Designing a nanobody against a DUF503 protein

The target is a DUF503 domain-containing protein from a Poribacteria bacterium.

Target sequence: MVVGICTLYLVLPSGSSLKEKRQVVNSIRDRIKSRYNVSIAEVDNHNSIRQITIGIACVSNSLGHARKIMSNIIEFVGQNYIYETFDYEVEII

Starting nanobody, numbered sequentially along the chain: QVQLQESGGGLVQAGGSLRLSCAVSGIIFSTYQMYWYRQAPGKQRELVAIIHSDGLIIYADSAKGRFTISRDNTKNTVYLQMDNLKPEDTAVYYCNASKKFTPYWGQGTQVTVSS

Predicted complex (target, then binder):
């Protein structure tokens, strides 16, 4: 049994509002939950207007499967949202 | 002091090619995510491509199939090969180096594509 952990770091473009940030966070969470069997939440920077920190976890029977899930999520977010910067960290335990 | 120096911009006819370079100093380049952005007059800055420190590459839809991002960690340089250029690719292209929330920006290089 392995646990995949992914942290996403997004900075929204300048001029964003907290309302717009919350809409982006909700969209990411809802669309990822509908596509992948993962746990997902905003885990830091809740009151930041521009900074988004999202944590994602999955349970799998293989390292390769866990990495593929996380890579798919990273590519999905990277291709489907507008941001100033986008970074991530992945760990498989 | 962190410096990002873009080069390789210019005027090119539609269908042509350009290769942009961004030389970086003052950071441990191999640990940073590298980005190309562009901004056309009167428009918001938009992502073109990302190459992450682990080698993952993400392209914006407008860049897929025509642009190629790459990096050379021995030269602390990120590249953007732009092929089959169109007039709508006309913009100032910016290099960015970022780790988590801390970004560094280049000055930009002008790309102009004539019809």
């Amino acid at each position: 049994m392995v646990v995949g952990i992914c942290t996403l770091y997004l900075v929204l473009p300048s001029g964003s509002s907290l309302k717009e940030k919350r809409q982006v966070v909700n969209s990411i969470r809802d669309r990822i939950k509908s596509r992948y069997n993962v746990s997902i939440a905003e885990v830091d920077n809740h009151n930041s207007i521009r900074q988004i920190t999202i944590g994602i976890a999955c349970v799998s029977n293989s390292l390769g499967h866990a990495r593929k899930i996380m890579s798919n999520i990273i590519e999905f977010v990277g291709q489907n949202y507008i941001y100033e910067t986008f970074d991530y960290e992945v760990e498989i335990i | 002091q962190v410096q990002l120096q873009e080069s390789g911009g210019g005027l090119v006819q539609a269908g042509g090619s350009l290769r942009l370079s961004c030389a970086v100093s003052g950071i441990i380049f191999s640990t940073y995510q590298m980005y190309w952005y562009r901004q056309a007059p009167g428009k918001q800055r938009e992502l073109v491509a990302i190459i992450h420190s682990d080698g993952l590459i993400i392209y914006a839809d407008s860049a897929k199939g025509r642009f190629t991002i790459s990096r050379d960690n021995t030269k602390n340089t990120v590249y953007l090969q732009m092929d089959n250029l169109k007039p709508e690719d006309t913009a100032v292209y910016y290099c960015n180096a970022s780790k988590k929330f801390t970004p560094y920006w280049g000055q930009g290089t002008q790309v102009t594509v004539s019809s």

All structures and changes in binding described here come from computation, not from experiment.

1. The binder's F101, in CDR3, rests against target Y9, V11, Q51 and I52, so what does F101→K do? It is predicted to be strongly deleterious, and the starting sequence remains the working design. No reliable binding pose emerges, probably because a flexible, charged lysine cannot replace a ring on this partly hydrophobic patch.

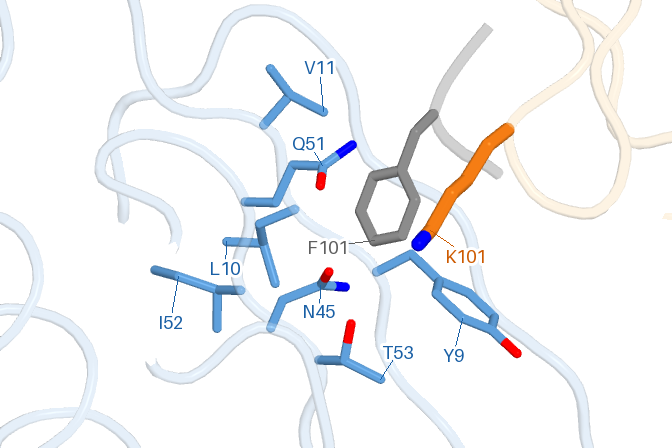
F101→K near target Y9, V11, Q51 and I52, with the old side chain gray, the new one orange and target residues blue. Here and below, any dashes link polar atoms that lie close in one sampled model; the text follows the consensus of the predictions, so the two can differ.

2. What about I58→Q in the binder's CDR2, where isoleucine touches target G78 and F86? The substitution is predicted to be neutral and is not kept. Glutamine reaches the same residues, which may explain the tie. Elsewhere, binder H52 takes over from I50 against target F86, and binder K64 gains a hydrogen bond to target Q79.

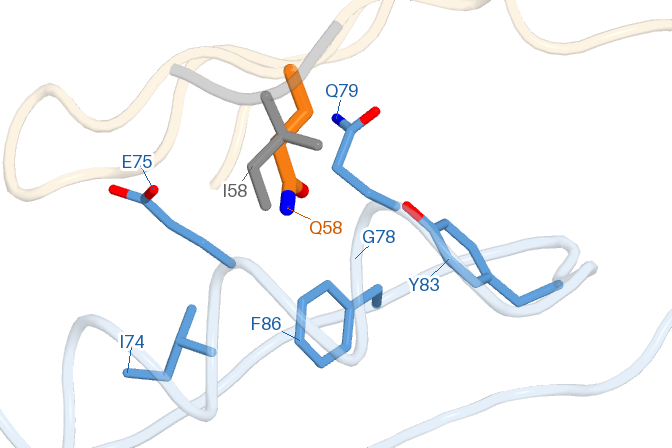
I58→Q near target G78, Q79 and F86.

3. Also in CDR2, binder H52 lies against target Y88. How does H52→F fare? The mutant outperforms in silico and becomes the working design. Phenylalanine contacts target F86 as well as Y88, and a larger, less polar ring plausibly suits these aromatic neighbors better.

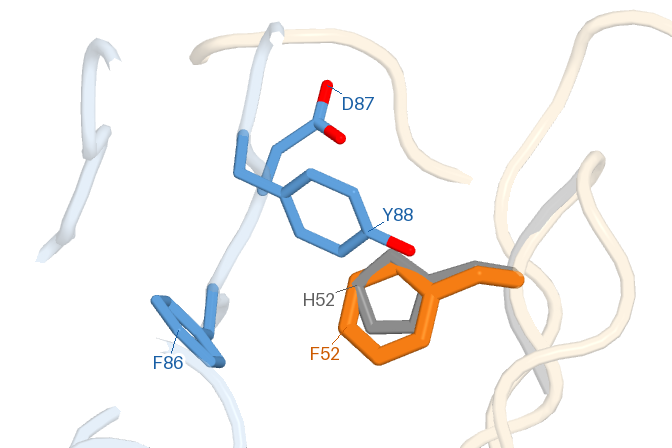
H52→F near target F86, D87 and Y88.

4. What happens with S98→R, at a CDR3 serine that sits against target T85? The mutant comes out far behind in the prediction and is dropped. Arginine adds a hydrogen bond to T85, but binder Y35 loses contact with that residue and binder W105 with target E84. The long, charged side chain may disturb its neighbors.

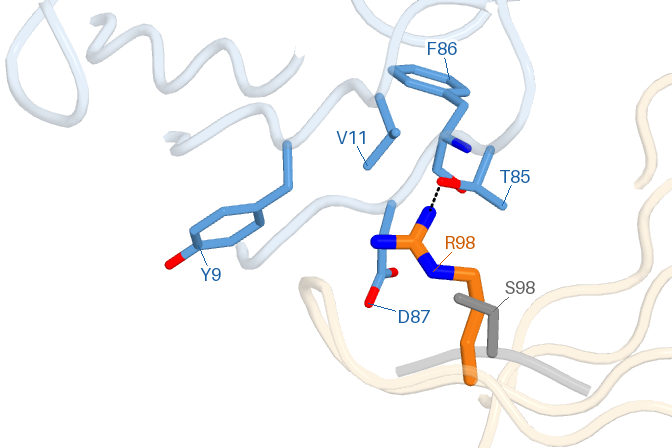
S98→R near target T85, F86 and D87.

5. Binder F101 now touches target Y9, V11 and Q51. What is the effect of F101→E? It is predicted to diminish binding sharply, so phenylalanine stays. Glutamate hydrogen-bonds to target N45 and Q51 but leaves Y9 and V11. With both charges faring poorly here, the ring's nonpolar packing seems to be what counts.

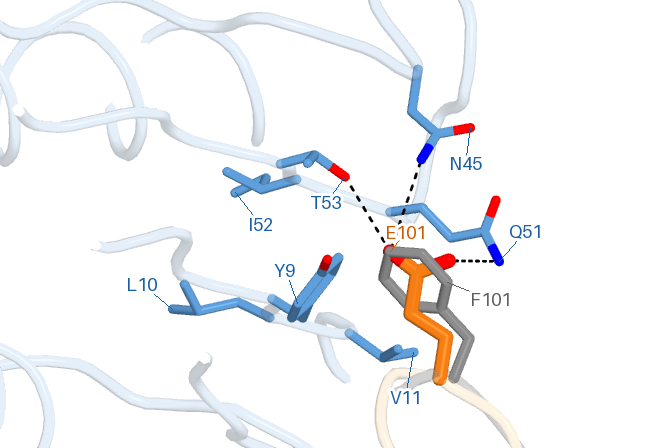
F101→E near target Y9, V11, N45 and Q51.

6. In CDR1, binder Y35 leans on target T85 and hydrogen-bonds to the backbone of F86. Where does Y35→S leave the design? It comes out ahead in the prediction and is carried forward. Serine makes no lasting target contact, but binder Q33 shifts from target D87 to the F86 backbone. Binder F101 gains target L10 and binder P103 gains T85, while binder W105 loses E84. Removing the bulky ring may let the surrounding residues settle more closely.

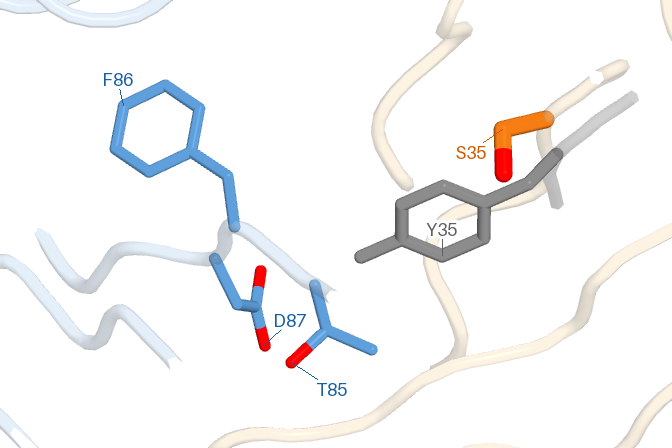
Y35→S near target T85, F86 and D87.

7. Binder K99, in CDR3, only grazes target D87. Does K99→R change anything? It is predicted to be neutral, and the working design keeps lysine. Arginine also just brushes D87, so this side chain appears peripheral.

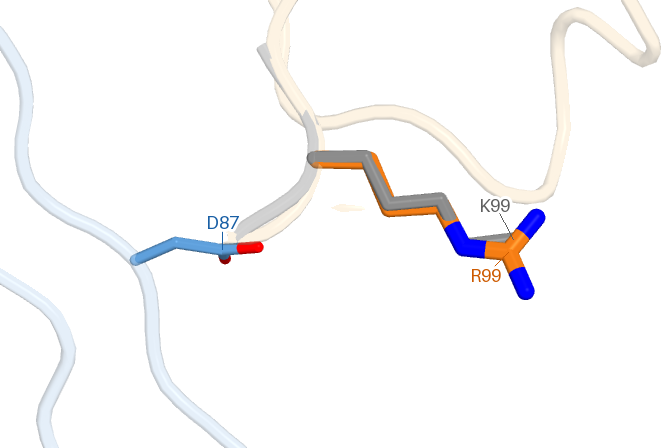
K99→R near target D87.

8. Next door, binder K100 lies along target Y9, forms a salt bridge with E89 and hydrogen-bonds through its backbone to D87. What follows from K100→P? The mutant underperforms badly in silico and is discarded. Proline retains Y9 but neither polar link. Binder S98 gains a bond to D87, while binder I50, L56 and F101 lose target Y83, E75 and L10, respectively. Proline has no backbone NH to donate and restricts the loop's shape, either of which could account for the loss.

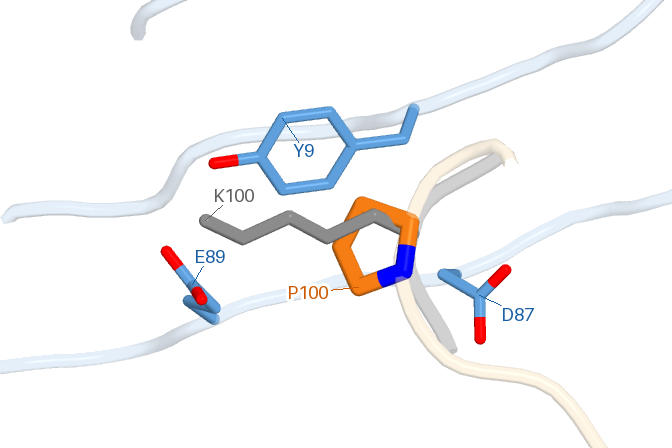
K100→P near target Y9, D87 and E89.

9. By now binder F101 spans target Y9, L10, V11, N45, Q51 and I52. What does F101→P bring? It is predicted to be highly deleterious and is not adopted. The mutant has no dependable pose. Proline is nonpolar but short and rigid, which suggests that this patch needs reach as well as hydrophobicity.

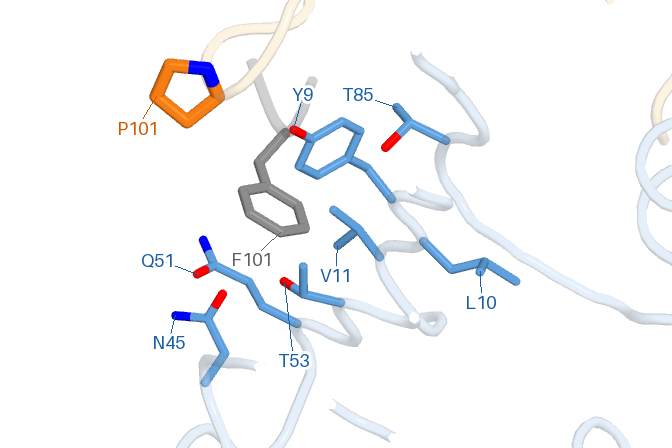
F101→P laid onto the working design's pose, near target Y9, V11, N45 and Q51.

10. With binder S98 now only skimming target T85 and D87, how does S98→I compare? It comes out level in the prediction, so serine remains. Isoleucine settles against T85 and binder F52 gains D87, but binder K100 loses its salt bridge, and binder I50 and F101 lose target Y83 and L10. Gains and losses may cancel. In this design, the position accepts a compact, uncharged side chain.

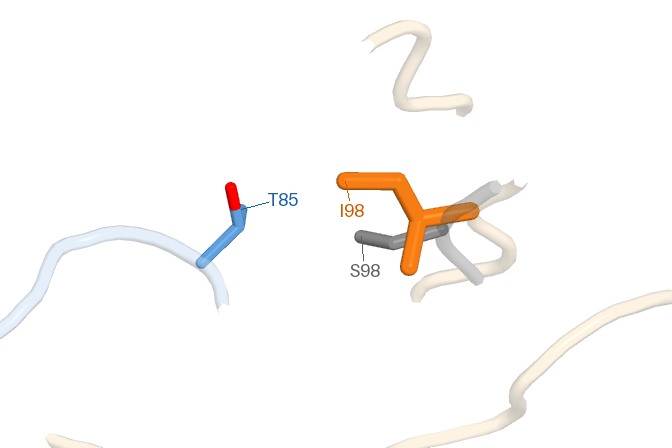
S98→I near target T85.

11. Binder Y59, in CDR2, makes only glancing contact with target Q79. What is the result of Y59→A? Predicted binding is essentially unchanged, and the substitution is left out. Alanine hydrogen-bonds to Q79 through its backbone, which needs no particular side chain, so the ring seems to add little.

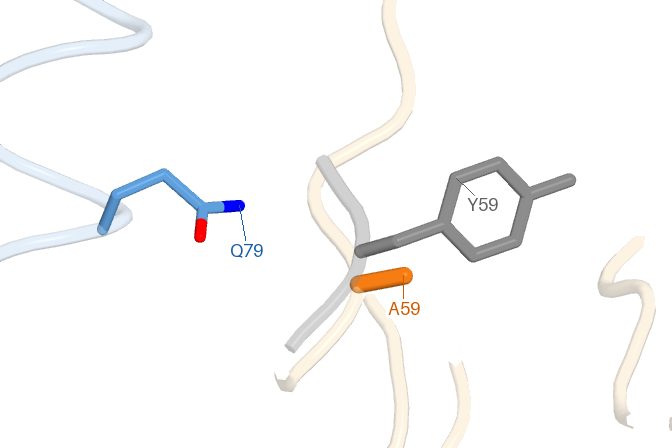
Y59→A near target Q79.

12. In CDR2, binder L56 bridges I74 and E75 on the target's helix and Y88 on its strand. How does L56→Y perform? It is predicted to diminish binding, and leucine is retained. Tyrosine keeps I74 and hydrogen-bonds to E75 but gives up Y88. Leucine probably fits better between helix and strand.

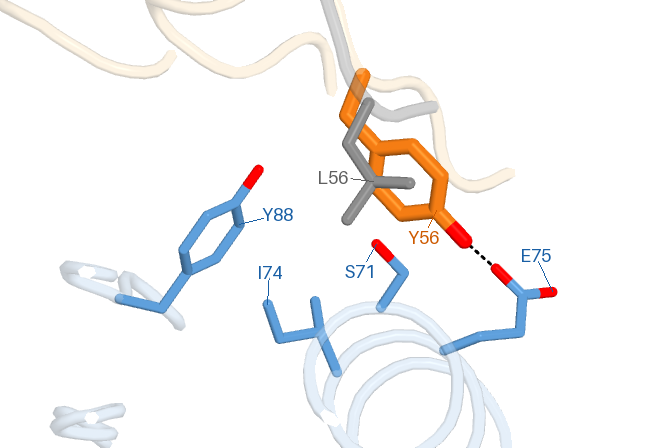
L56→Y near target I74, E75 and Y88.

13. What does K99→F do, given that the binder's lysine hardly reaches target D87? The mutant performs on a par in silico and is not kept. Phenylalanine is just as marginal a contact, and even the positive charge appears dispensable.

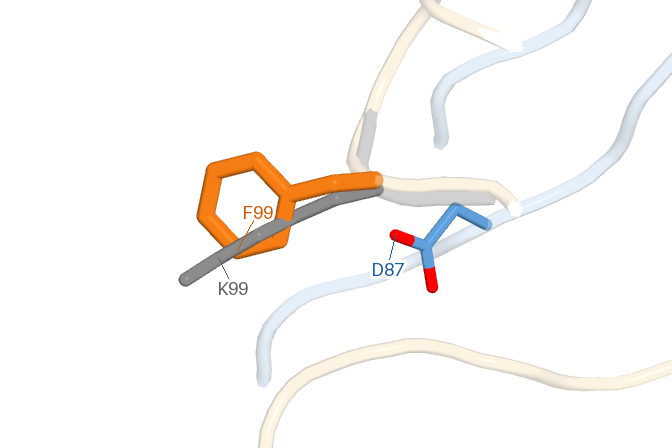
K99→F near target D87.

14. Binder I58 currently touches target E75, G78 and F86. What comes of I58→T? The mutant falls behind in the prediction and is set aside. Threonine sits against G78 and Q79 instead, while binder F52 gains target I74 and binder F101 loses N45. A hydroxyl close to the helix may be unfavorable, though the earlier tie with glutamine argues against polarity alone as the cause.

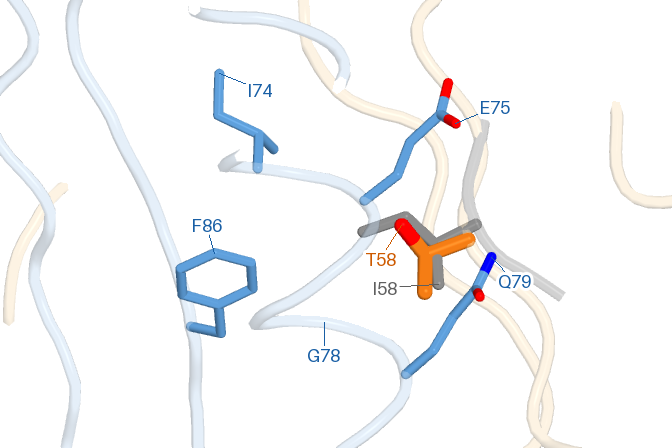
I58→T near target E75, G78, Q79 and F86.

15. And I58→V, replacing the same isoleucine against target E75, G78 and F86? This substitution is predicted to be neutral, so isoleucine stays. Valine holds only G78, which suggests that lost contacts do not explain threonine's result. The two are similar in size, so the likelier difference is a methyl group versus a hydroxyl.

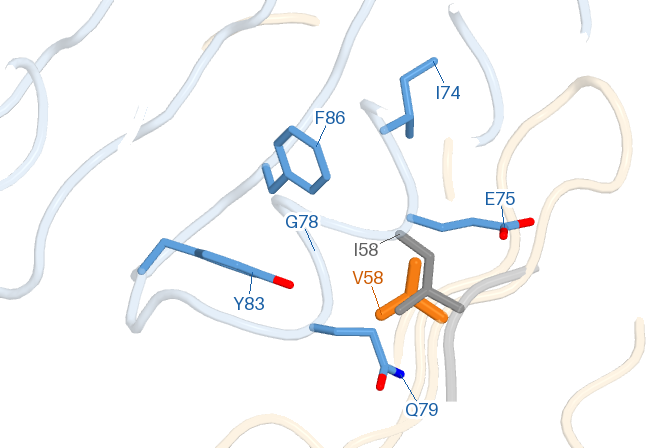
I58→V near target E75, G78 and F86.

16. In CDR1, binder Q33 hydrogen-bonds to the backbone of target F86. How does Q33→V turn out? It is predicted to boost binding and joins the working design. Valine gives up the hydrogen bond and rests against target D87, while binder I58 loses F86. The contacts do not clearly explain the gain, although a compact side chain may cost less to bury than a flexible, polar one.

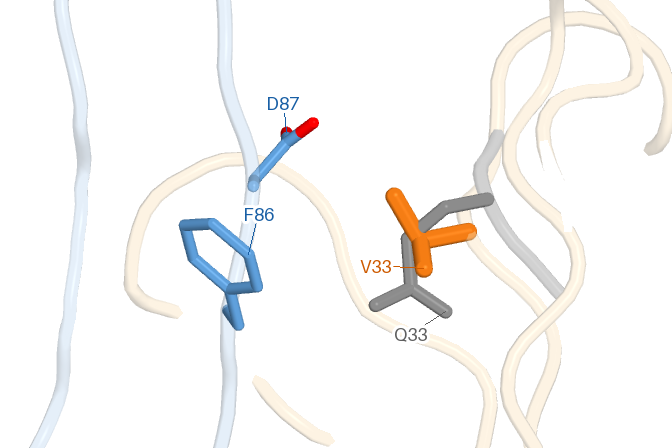
Q33→V near target F86 and D87.

17. Binder K100 still touches target Y9 and bonds through its backbone to D87. What difference does K100→R make? The mutant comes out even in the prediction and is not carried forward. Arginine preserves both contacts and adds a hydrogen bond to Y9 and a salt bridge with target E89. Since these bring no clear advantage, the backbone bond that lysine and arginine share, and proline lacks, may matter more.

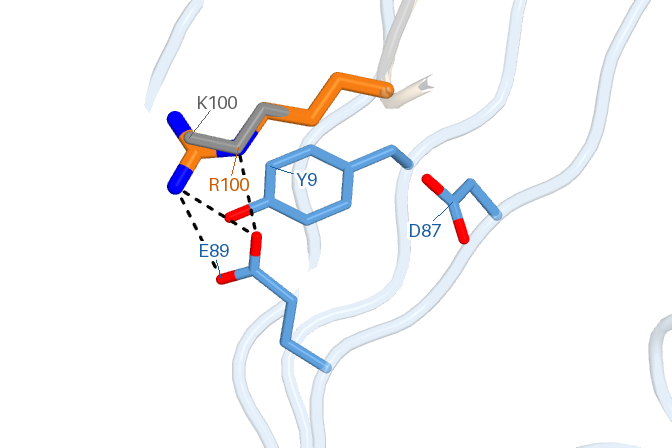
K100→R near target Y9, D87 and E89.

18. Binder I58 now lies against target G78 and Q79. What happens with I58→R? The mutant underperforms by a wide margin in silico and is rejected. Arginine contacts target E75 instead, and binder L56 loses both I74 and E75. Longer than the other residues tried here, and charged, arginine probably disrupts the binder's fit against the helix.

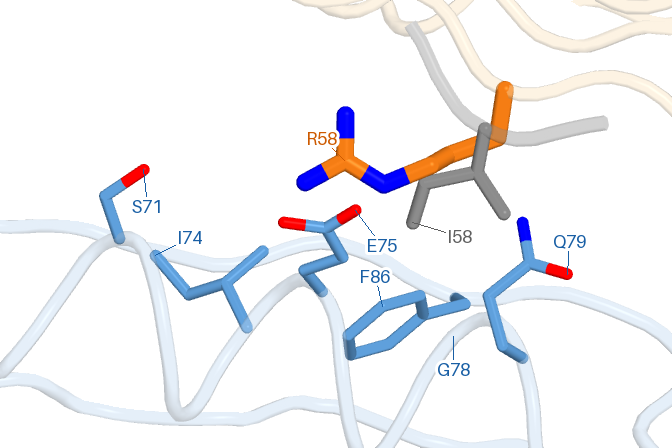
I58→R near target I74, E75, G78 and Q79.

The best design carries Q33→V + Y35→S + H52→F. It comes out far ahead of the start in the prediction, and its interface is modelled with confidence.

Final sequence: QVQLQESGGGLVQAGGSLRLSCAVSGIIFSTYVMSWYRQAPGKQRELVAIIFSDGLIIYADSAKGRFTISRDNTKNTVYLQMDNLKPEDTAVYYCNASKKFTPYWGQGTQVTVSS

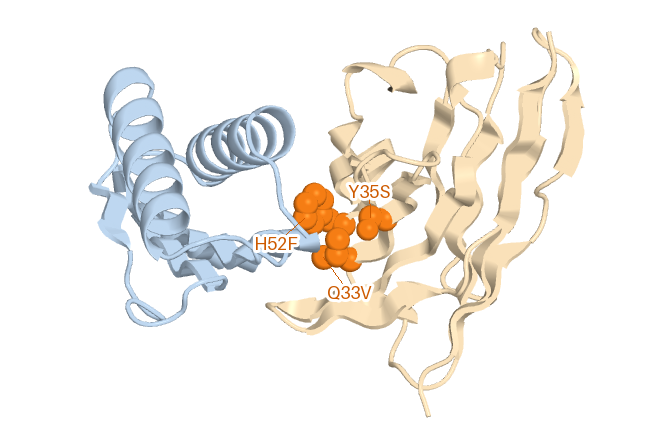
The final complex, with the target pale blue, the binder pale orange and the side chains that differ from the start as orange spheres.

Against this target, the predictions favor a large hydrophobic ring at binder position 101, covering the patch around target Y9, V11 and I52. They favor phenylalanine over histidine at 52, against target F86 and Y88, and leucine over tyrosine at 56, between the helix and Y88. Binder position 58 does well with isoleucine or valine beside target G78, and tolerated glutamine in the starting design. Position 100 takes lysine or arginine, with its backbone bonded to target D87. Smaller residues, valine at 33 and serine at 35, are favored facing the target's T85 to D87 stretch, while the side chains at binder 59 and 99 seem to matter little. Binder Y37, L47, I50 and D54 also contact the target, around Y83 to Y88, but were never varied.

The predictions disfavor charge at binder 101, proline at 100 or 101, arginine at 58 or 98, and threonine at 58. Overall, they reward well-fitted nonpolar packing more consistently than added hydrogen bonds or salt bridges.